# Nanobody changes at the helix and strand edge of a response regulator

The target is a response regulator from Enterobacterales, possibly a single domain of the protein. The site comprises one face of a helix, a neighboring β-strand and the loops around them.

Target sequence: MNILLIEDETTKARKIINCLMESSEDNVIHTAKSVTSGIDAIHSDSFDLILLDMSLPTFDISKDEYGGKPQGFGGKEILREMLNYEMVTPVIVITAYEAFSENGDAGKVKEQTFNEIKEELELDYPTFYRGIVKYETIFNEWQNQLKTLIKLAE

Starting nanobody, 125 residues: QVQLVESGGGVVQTGDSLMLSCTVSGHNISDFASGWFRQTPRKQREFVAAILWVGDRAIYGNSVKGRFTVSRDNAKNMVYLRMNSLKPEDTAVYFCAVSSVVSLRGFPIDKADYWGQGTQVTVSS

Predicted structure:
Amino acid sequence: MNILLIEDETTKARKIINCLMESSEDNVIHTAKSVTSGIDAIHSDSFDLILLDMSLPTFDISKDEYGGKPQGFGGKEILREMLNYEMVTPVIVITAYEAFSENGDAGKVKEQTFNEIKEELELDYPTFYRGIVKYETIFNEWQNQLKTLIKLAE
Amino acid sequence: QVQLVESGGGVVQTGDSLMLSCTVSGHNISDFASGWFRQTPRKQREFVAAILWVGDRAIYGNSVKGRFTVSRDNAKNMVYLRMNSLKPEDTAVYFCAVSSVVSLRGFPIDKADYWGQGTQVTVSS
Repeated sequence: MNILLIEDETTKARKIINCLMESSEDNVIHTAKSVTSGIDAIHSDSFDLILLDMSLPTFDISKDEYGGKPQGFGGKEILREMLNYEMVTPVIVITAYEAFSENGDAGKVKEQTFNEIKEELELDYPTFYRGIVKYETIFNEWQNQLKTLIKLAE
Repeated sequence: QVQLVESGGGVVQTGDSLMLSCTVSGHNISDFASGWFRQTPRKQREFVAAILWVGDRAIYGNSVKGRFTVSRDNAKNMVYLRMNSLKPEDTAVYFCAVSSVVSLRGFPIDKADYWGQGTQVTVSS
């Protein structure tokens, strides 16, 4: 399969890639580390599957901006782009957190729980959303969940 | 902004060993597949070796299997190619490359994101 992995955290990306390589010798994995590079990838190449982290920085580069600042819901921009262009490539979300947050001007954090994200994804993106996996560093159960979702999304 | 610089090339005799180094700046090699390609004047650039993870998975071209070893040092941001039992057929310009595309077969030449300038290896009879 040609798989696009959109993930900015190196250790997590490596573990996901190892899992994909163990499941099939013929997997080819493209990586992107931001919303912008992820969007560029989905417009430039064809993929059988997208693996998406929700917590992504907007840009790979800093350009007088606060560059590389993670946006708590940066992955949603990828999903909106796919919806706007009527893309149908299967998407599996892989996330490490029970809650997603954004920084506000007063430092106040806006939260959305894992279950709230799951419900939103199921409701808003049914044409390409294929499931969500909770990533953990200590236990490997997420790997079996990921392999199951990949098989169902084929 | 990303630069790859190879070093360690030279002239050696058949049966000798040589180690090439690639210094990467502007990117962290733990984020990429890192590999080596080689080219003679009349042939297309050929895959030599790649390393996919922190030393856990190395992939070799058939002509170099068992003779060459690819490795990396993430702390120094360097990629290495140790070449043993060199043959005249190993004479080429050797290029370091990195890619955001990974597979169990290395990475295709057209999917290399960044290339070094190359270092000449010449193996005399």

Numbering runs sequentially along each chain rather than by an antibody scheme. All structures and outcomes were computed, and none was confirmed by experiment.

In the starting design, the binder's CDR3 paired backbone to backbone with the target strand at Ile29 and Thr31. CDR2 lay against target Arg14 and Ile17 on the helix, and CDR1 reached target Thr10 and Lys33. Each round changed the binder and was compared with the current lead, initially this design.

## CDR2 and CDR3 around the helix

In round 1, Val54→Pro + Leu104→Arg ranked lower. In CDR2, Val54 had rested against target Arg14, while Leu104 in CDR3 had covered target Met21 and Glu25. The variant could not be placed reliably. Proline restricts the backbone and arginine adds charge beside a methionine, but their effects could not be separated.

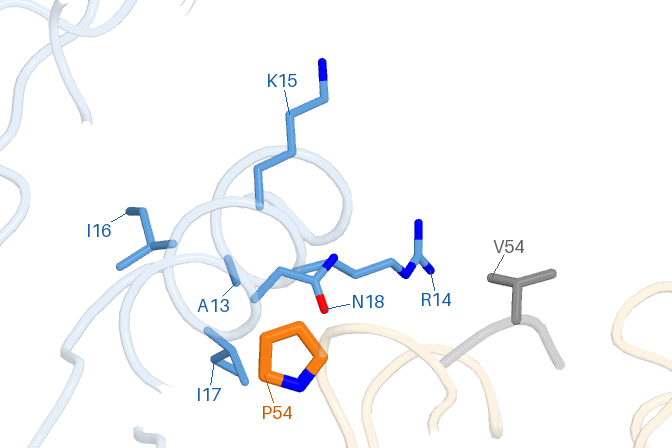
Val54→Pro near target Arg14 and Ile17, overlaid on the earlier pose, with the old side chain gray, the new one orange and target residues blue. Throughout, dashed lines are the polar contacts of just the one model drawn; the text goes by what most predictions agree on, which may be fewer bonds.

Round 2, Trp53→Val + Lys111→Tyr, was computed to be unfavorable. Trp53 in CDR2 had covered target Ile17, and Lys111 in CDR3 had touched target His30 and formed a salt bridge with target Asp45. No dependable pose emerged; losing either the large ring or the charge may have mattered.

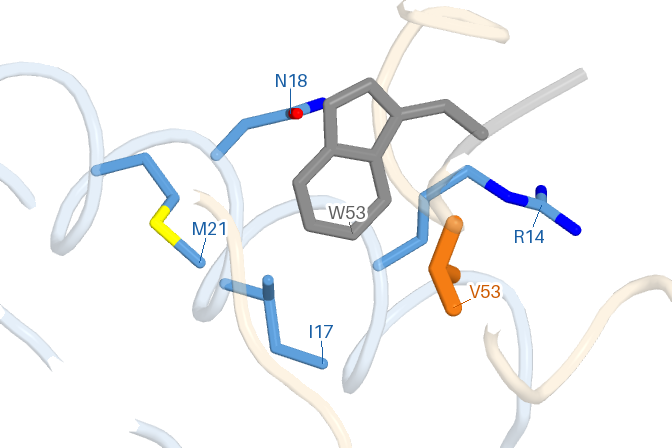
Trp53→Val near target Ile17 and Met21, overlaid on the earlier pose.

Predicted affinity was lower with Ser103→Gly in round 3. This CDR3 serine had lain against target Val28, and without it the binding mode was uncertain. Glycine may have loosened the loop next to its strand pairing.

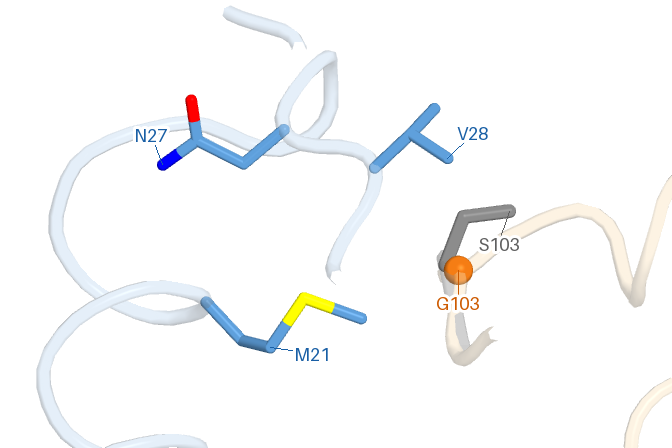
Ser103→Gly beside target Asn27 and Val28.

The calculation disfavored Leu104→Val in round 4. The variant had no well-defined pose, so the fate of the contacts with target Met21 and Glu25 was unknown. Valine is also hydrophobic, but its branching near the backbone may fit this site less well.

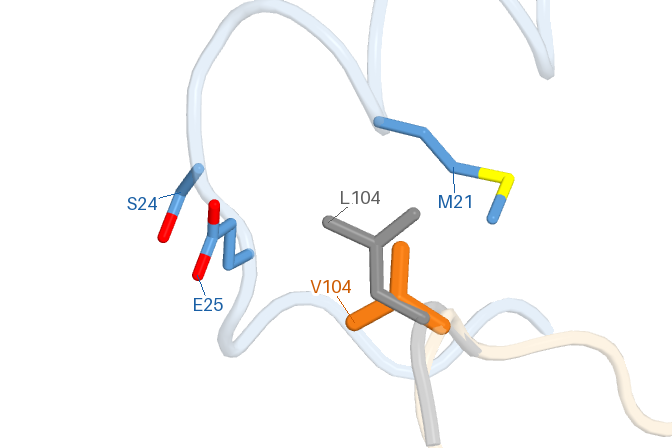
Leu104→Val beside target Met21 and Glu25.

## The helix face, from Thr10 to Met21

Round 5, Ser30→Tyr + Val54→Phe, ranked about level with the current lead and was not kept. Ser30 in CDR1 had only grazed target Arg14, whereas the tyrosine settled against target Thr10. Phe54 met target Arg14 as valine had. Both rings were accommodated without a net gain.

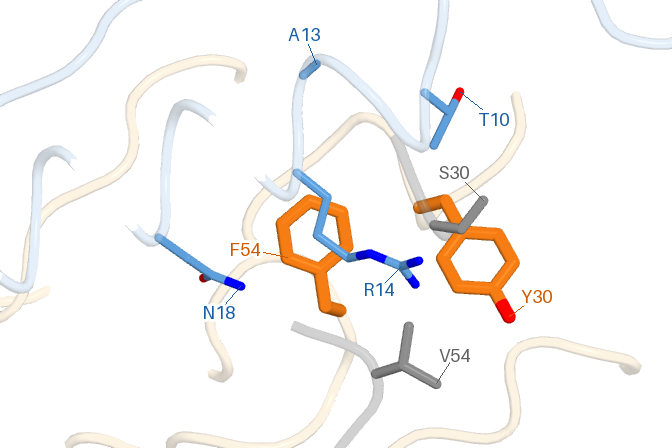
Ser30→Tyr + Val54→Phe near target Thr10 and Arg14.

Ser30→Val, in round 6, was computed to be neutral and was set aside. Its placement was uncertain, but the result was consistent with the serine contributing little at target Arg14.

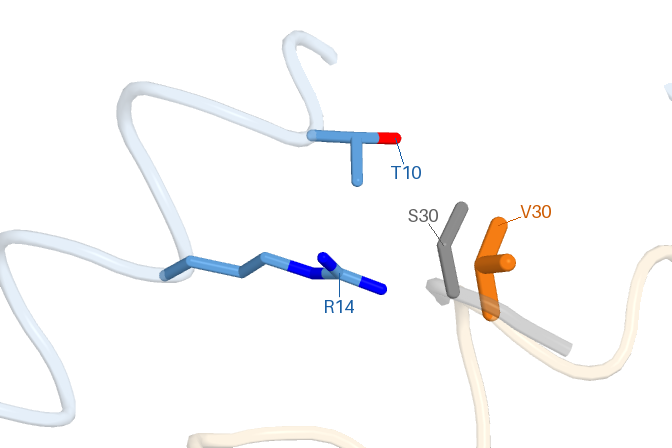
Ser30→Val near target Thr10 and Arg14.

Predicted affinity was essentially unchanged by Leu104→Pro in round 7, and the starting design remained the lead. Proline still contacted target Met21 and Glu25. Binder Leu52 gained the contact with target Met21 that binder Val102 lost, and binder Arg105 formed a salt bridge with target Glu25. These adjustments may have offset the smaller side chain.

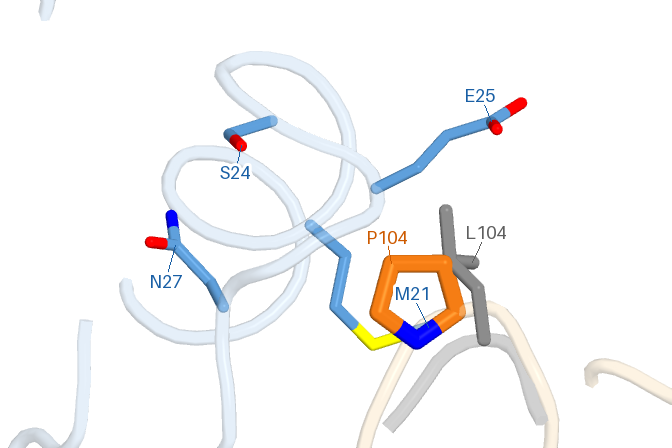
Leu104→Pro beside target Met21 and Glu25.

In round 8, Ile29→Ser + Gly55→Leu ranked far higher and became the current lead. Neither original residue had made a consistent contact. Ser29 in CDR1 now touched target Lys33, and Leu55 in CDR2 spread across target Ile17, Asn18 and Met21. The pose shifted, bringing binder Phe32 onto target Ala13, Ile17 and Thr31, while binder Trp53 left target Ile17 and binder Val102 left target Met21. Better burial of the helix's hydrophobic face plausibly explained the gain, although neither change was tested alone.

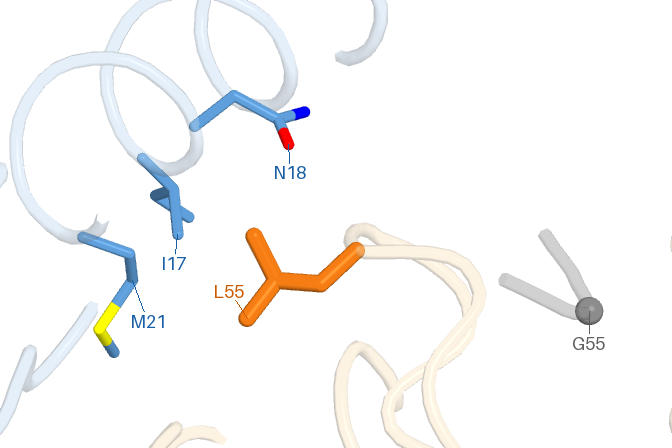
Gly55→Leu at target Ile17, Asn18 and Met21, with the old binder overlaid on the new pose.

## The end of the helix and the adjoining loop

Round 9, Val101→His + Arg105→Tyr, was strongly disfavored by the calculation. In CDR3, Val101 had sat against target His30, and Arg105 had formed a salt bridge with target Asp26. The variant found no reliable pose. Tyrosine cannot replace that charge pair, though the more polar histidine may have contributed too.

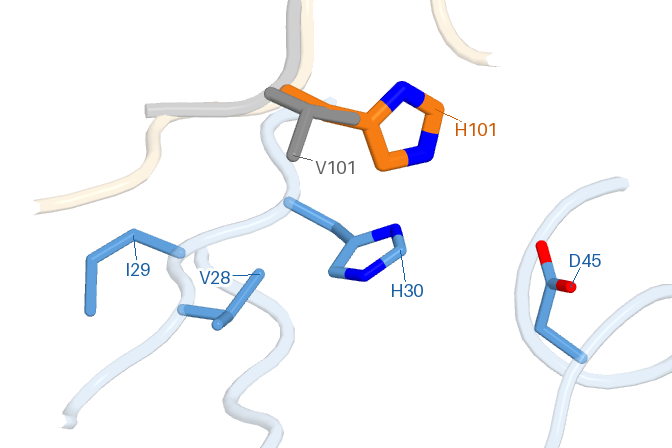
Val101→His near target Val28 and His30, overlaid on the earlier pose.

With Leu55→Tyr in round 10, predicted affinity was much lower. Tyrosine retained target Asn18 and Met21 but lost Ile17, and binder Phe32 left target Ala13, Ile17 and Thr31. Binder Val102 regained target Ile17 and Met21, and binder Asp31 hydrogen-bonded to target Thr10, much as at the start. The bulkier ring appeared incompatible with the arrangement that leucine allowed.

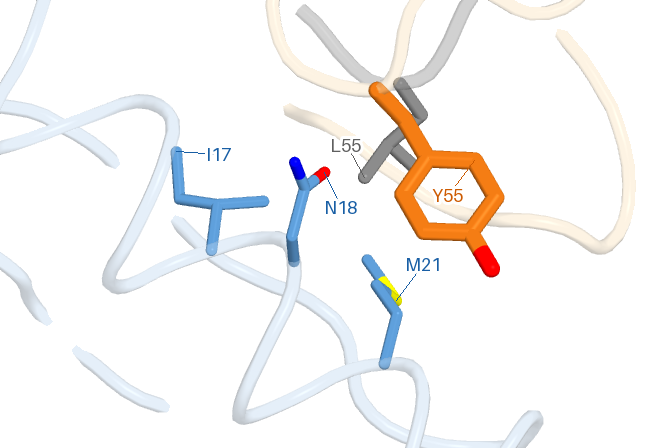
Leu55→Tyr at target Ile17, Asn18 and Met21.

Leu104→Lys + Arg105→Ser, in round 11, was expected to hurt considerably. Lysine still lay against target Met21 and Glu25, but serine made no lasting contact, so the salt bridge to target Asp26 disappeared. As in round 9, the loss of arginine was a likely cause but was not isolated.

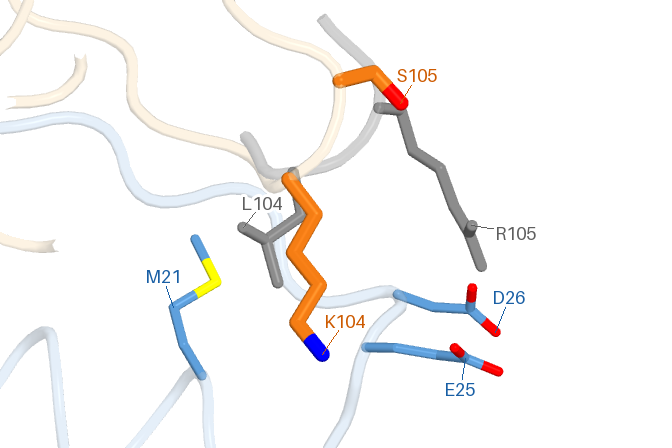
Leu104→Lys + Arg105→Ser near target Met21, Glu25 and Asp26.

## Where helix and strand meet

Round 12, Phe32→Tyr, was computed to be favorable and was carried forward as the current lead. The CDR1 ring kept its contacts with target Ala13, Ile17 and Thr31 and now also reached target Lys33. The added hydroxyl probably suited the polar rim of this hydrophobic patch, although no hydrogen bond was identified for it.

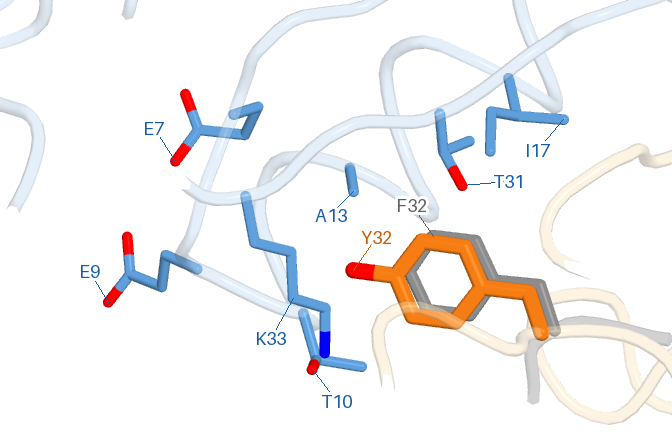
Phe32→Tyr among target Ala13, Ile17, Thr31 and Lys33.

The calculation was indifferent to Arg57→Lys + Val101→Ile in round 13, and the lead was retained. Position 57 in CDR2 had no stable contact with either side chain, and Ile101 met target His30 as valine had. Binder Ser30 gained packing and a hydrogen bond at target Thr31, without a net benefit from these conservative changes.

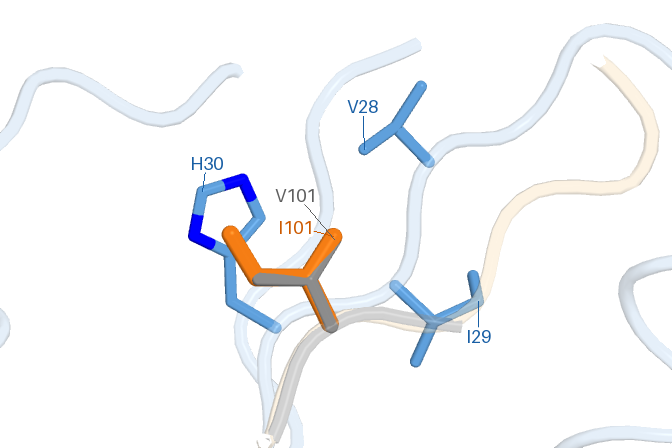
Val101→Ile beside target Val28 and His30.

In round 14, Ala33→Met + Val54→Ser ranked lower. Binder position 33, in CDR1, stayed clear of the target. Ser54 kept target Arg14 and hydrogen-bonded to Asn18, but both it and binder Leu55 lost target Ile17. New contacts formed from binder Trp53, Arg57 and Val102 to target Arg14, Glu25 and Met21, respectively. These apparently did not compensate for poorer coverage of the isoleucine, though an indirect effect of the methionine remained possible.

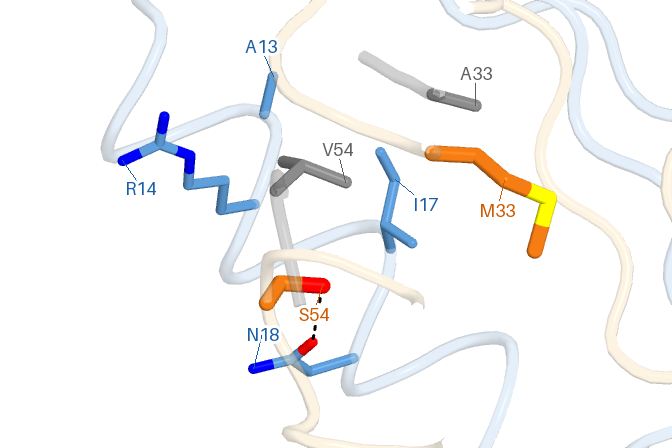
Ala33→Met + Val54→Ser, with target Arg14, Ile17 and Asn18.

## The strand edge and the helix beside it

Round 15, Ser100→Tyr + Leu104→Tyr, was computed to be highly unfavorable. Ser100 in CDR3 had made backbone hydrogen bonds with target Thr31, and Leu104 had covered target Met21 and Glu25. No credible pose was obtained, and either ring may have crowded CDR3.

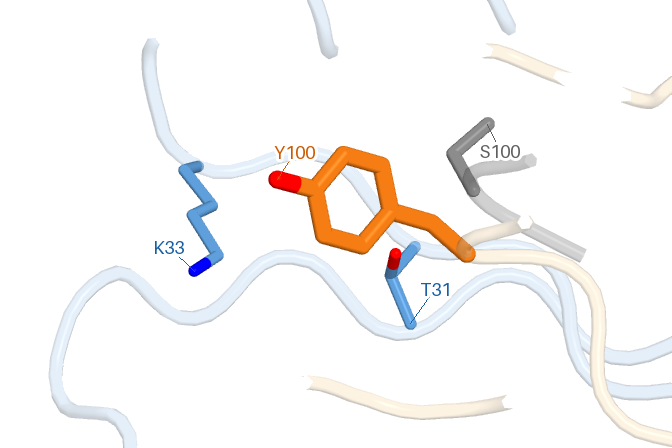
Ser100→Tyr near target Thr31 and Lys33.

Predicted affinity fell sharply with Val54→Trp + Ser103→Gln in round 16. Tryptophan retained target Arg14 and Ile17, and glutamine, like serine, only brushed target Met21, Asn27 and Val28. Binder Leu55 lost target Ile17 and Asn18, although binder Asp31 gained a salt bridge with target Lys33. The indole may have displaced the neighboring leucine; phenylalanine had been tolerated at position 54, but before that leucine was present.

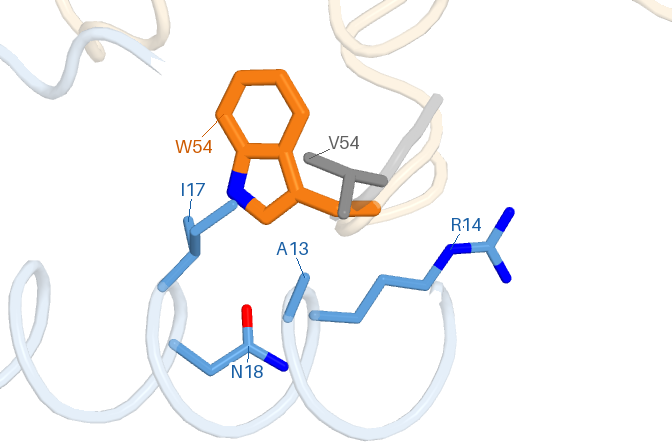
Val54→Trp near target Arg14, Ile17 and Asn18.

Ser100→Met was expected to hurt in round 17. Methionine preserved the backbone hydrogen bonds and added packing against target Thr31 and Lys33, while binder Lys111 came against target His30. The contacts did not explain the lower rank.

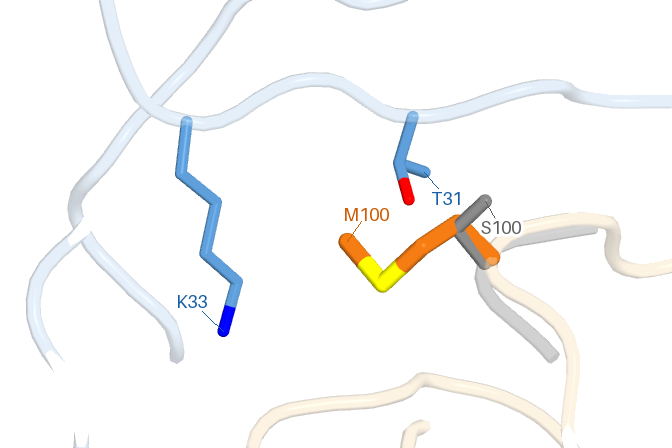
Ser100→Met beside target Thr31 and Lys33.

In round 18, Val54→Met + Ser100→Val ranked far lower. The original residues had contacted target Arg14 and Ile17 on the helix and target Thr31 on the strand, respectively, and the variant's pose was unresolved. Neither change could be singled out, although every variant replacing Ser100 with a larger residue had ranked lower.

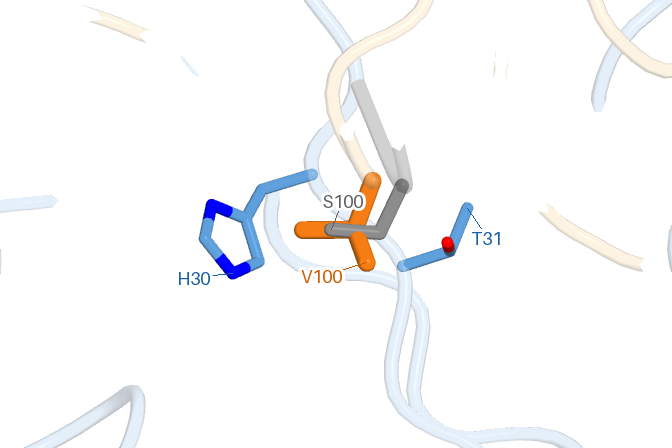
Ser100→Val near target His30 and Thr31.

## The resulting interface

The best design was that of round 12, carrying Ile29→Ser + Phe32→Tyr + Gly55→Leu. It ranked far above the start, and its interface was predicted with moderate confidence.

Final sequence: QVQLVESGGGVVQTGDSLMLSCTVSGHNSSDYASGWFRQTPRKQREFVAAILWVLDRAIYGNSVKGRFTVSRDNAKNMVYLRMNSLKPEDTAVYFCAVSSVVSLRGFPIDKADYWGQGTQVTVSS

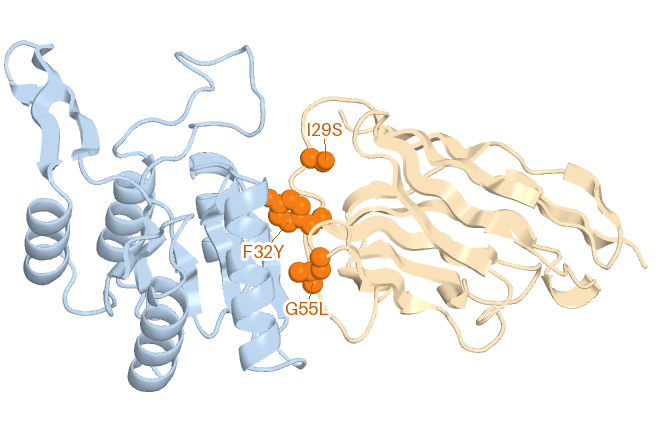
The final complex, with the target pale blue, the binder pale orange and the side chains that differ from the start as orange spheres.

The predictions favored a binder that covered target Ile17 with Tyr32, Val54 and Leu55. Binder position 32 suited an aromatic ring with a polar tip reaching target Lys33, and positions 54 and 55 suited aliphatic side chains of modest size. Around this patch, binder Ser29 hydrogen-bonded through the backbone to target Lys33, and binder Asp56 formed a salt bridge with target Arg14.

In CDR3, the calculation favored backbone pairing of Ser100 and Val102 with target Thr31 and Ile29, with valine or isoleucine at position 101 against target His30. It also favored leucine at position 104 over target Met21 and Glu25, where proline was tolerated in the starting design, and Arg105 opposite target Asp26. The predictions argued against tyrosine at binder position 55, larger residues at 100, glycine at 103, valine at 104, and combinations that removed Arg105 or drew Leu55 away from target Ile17.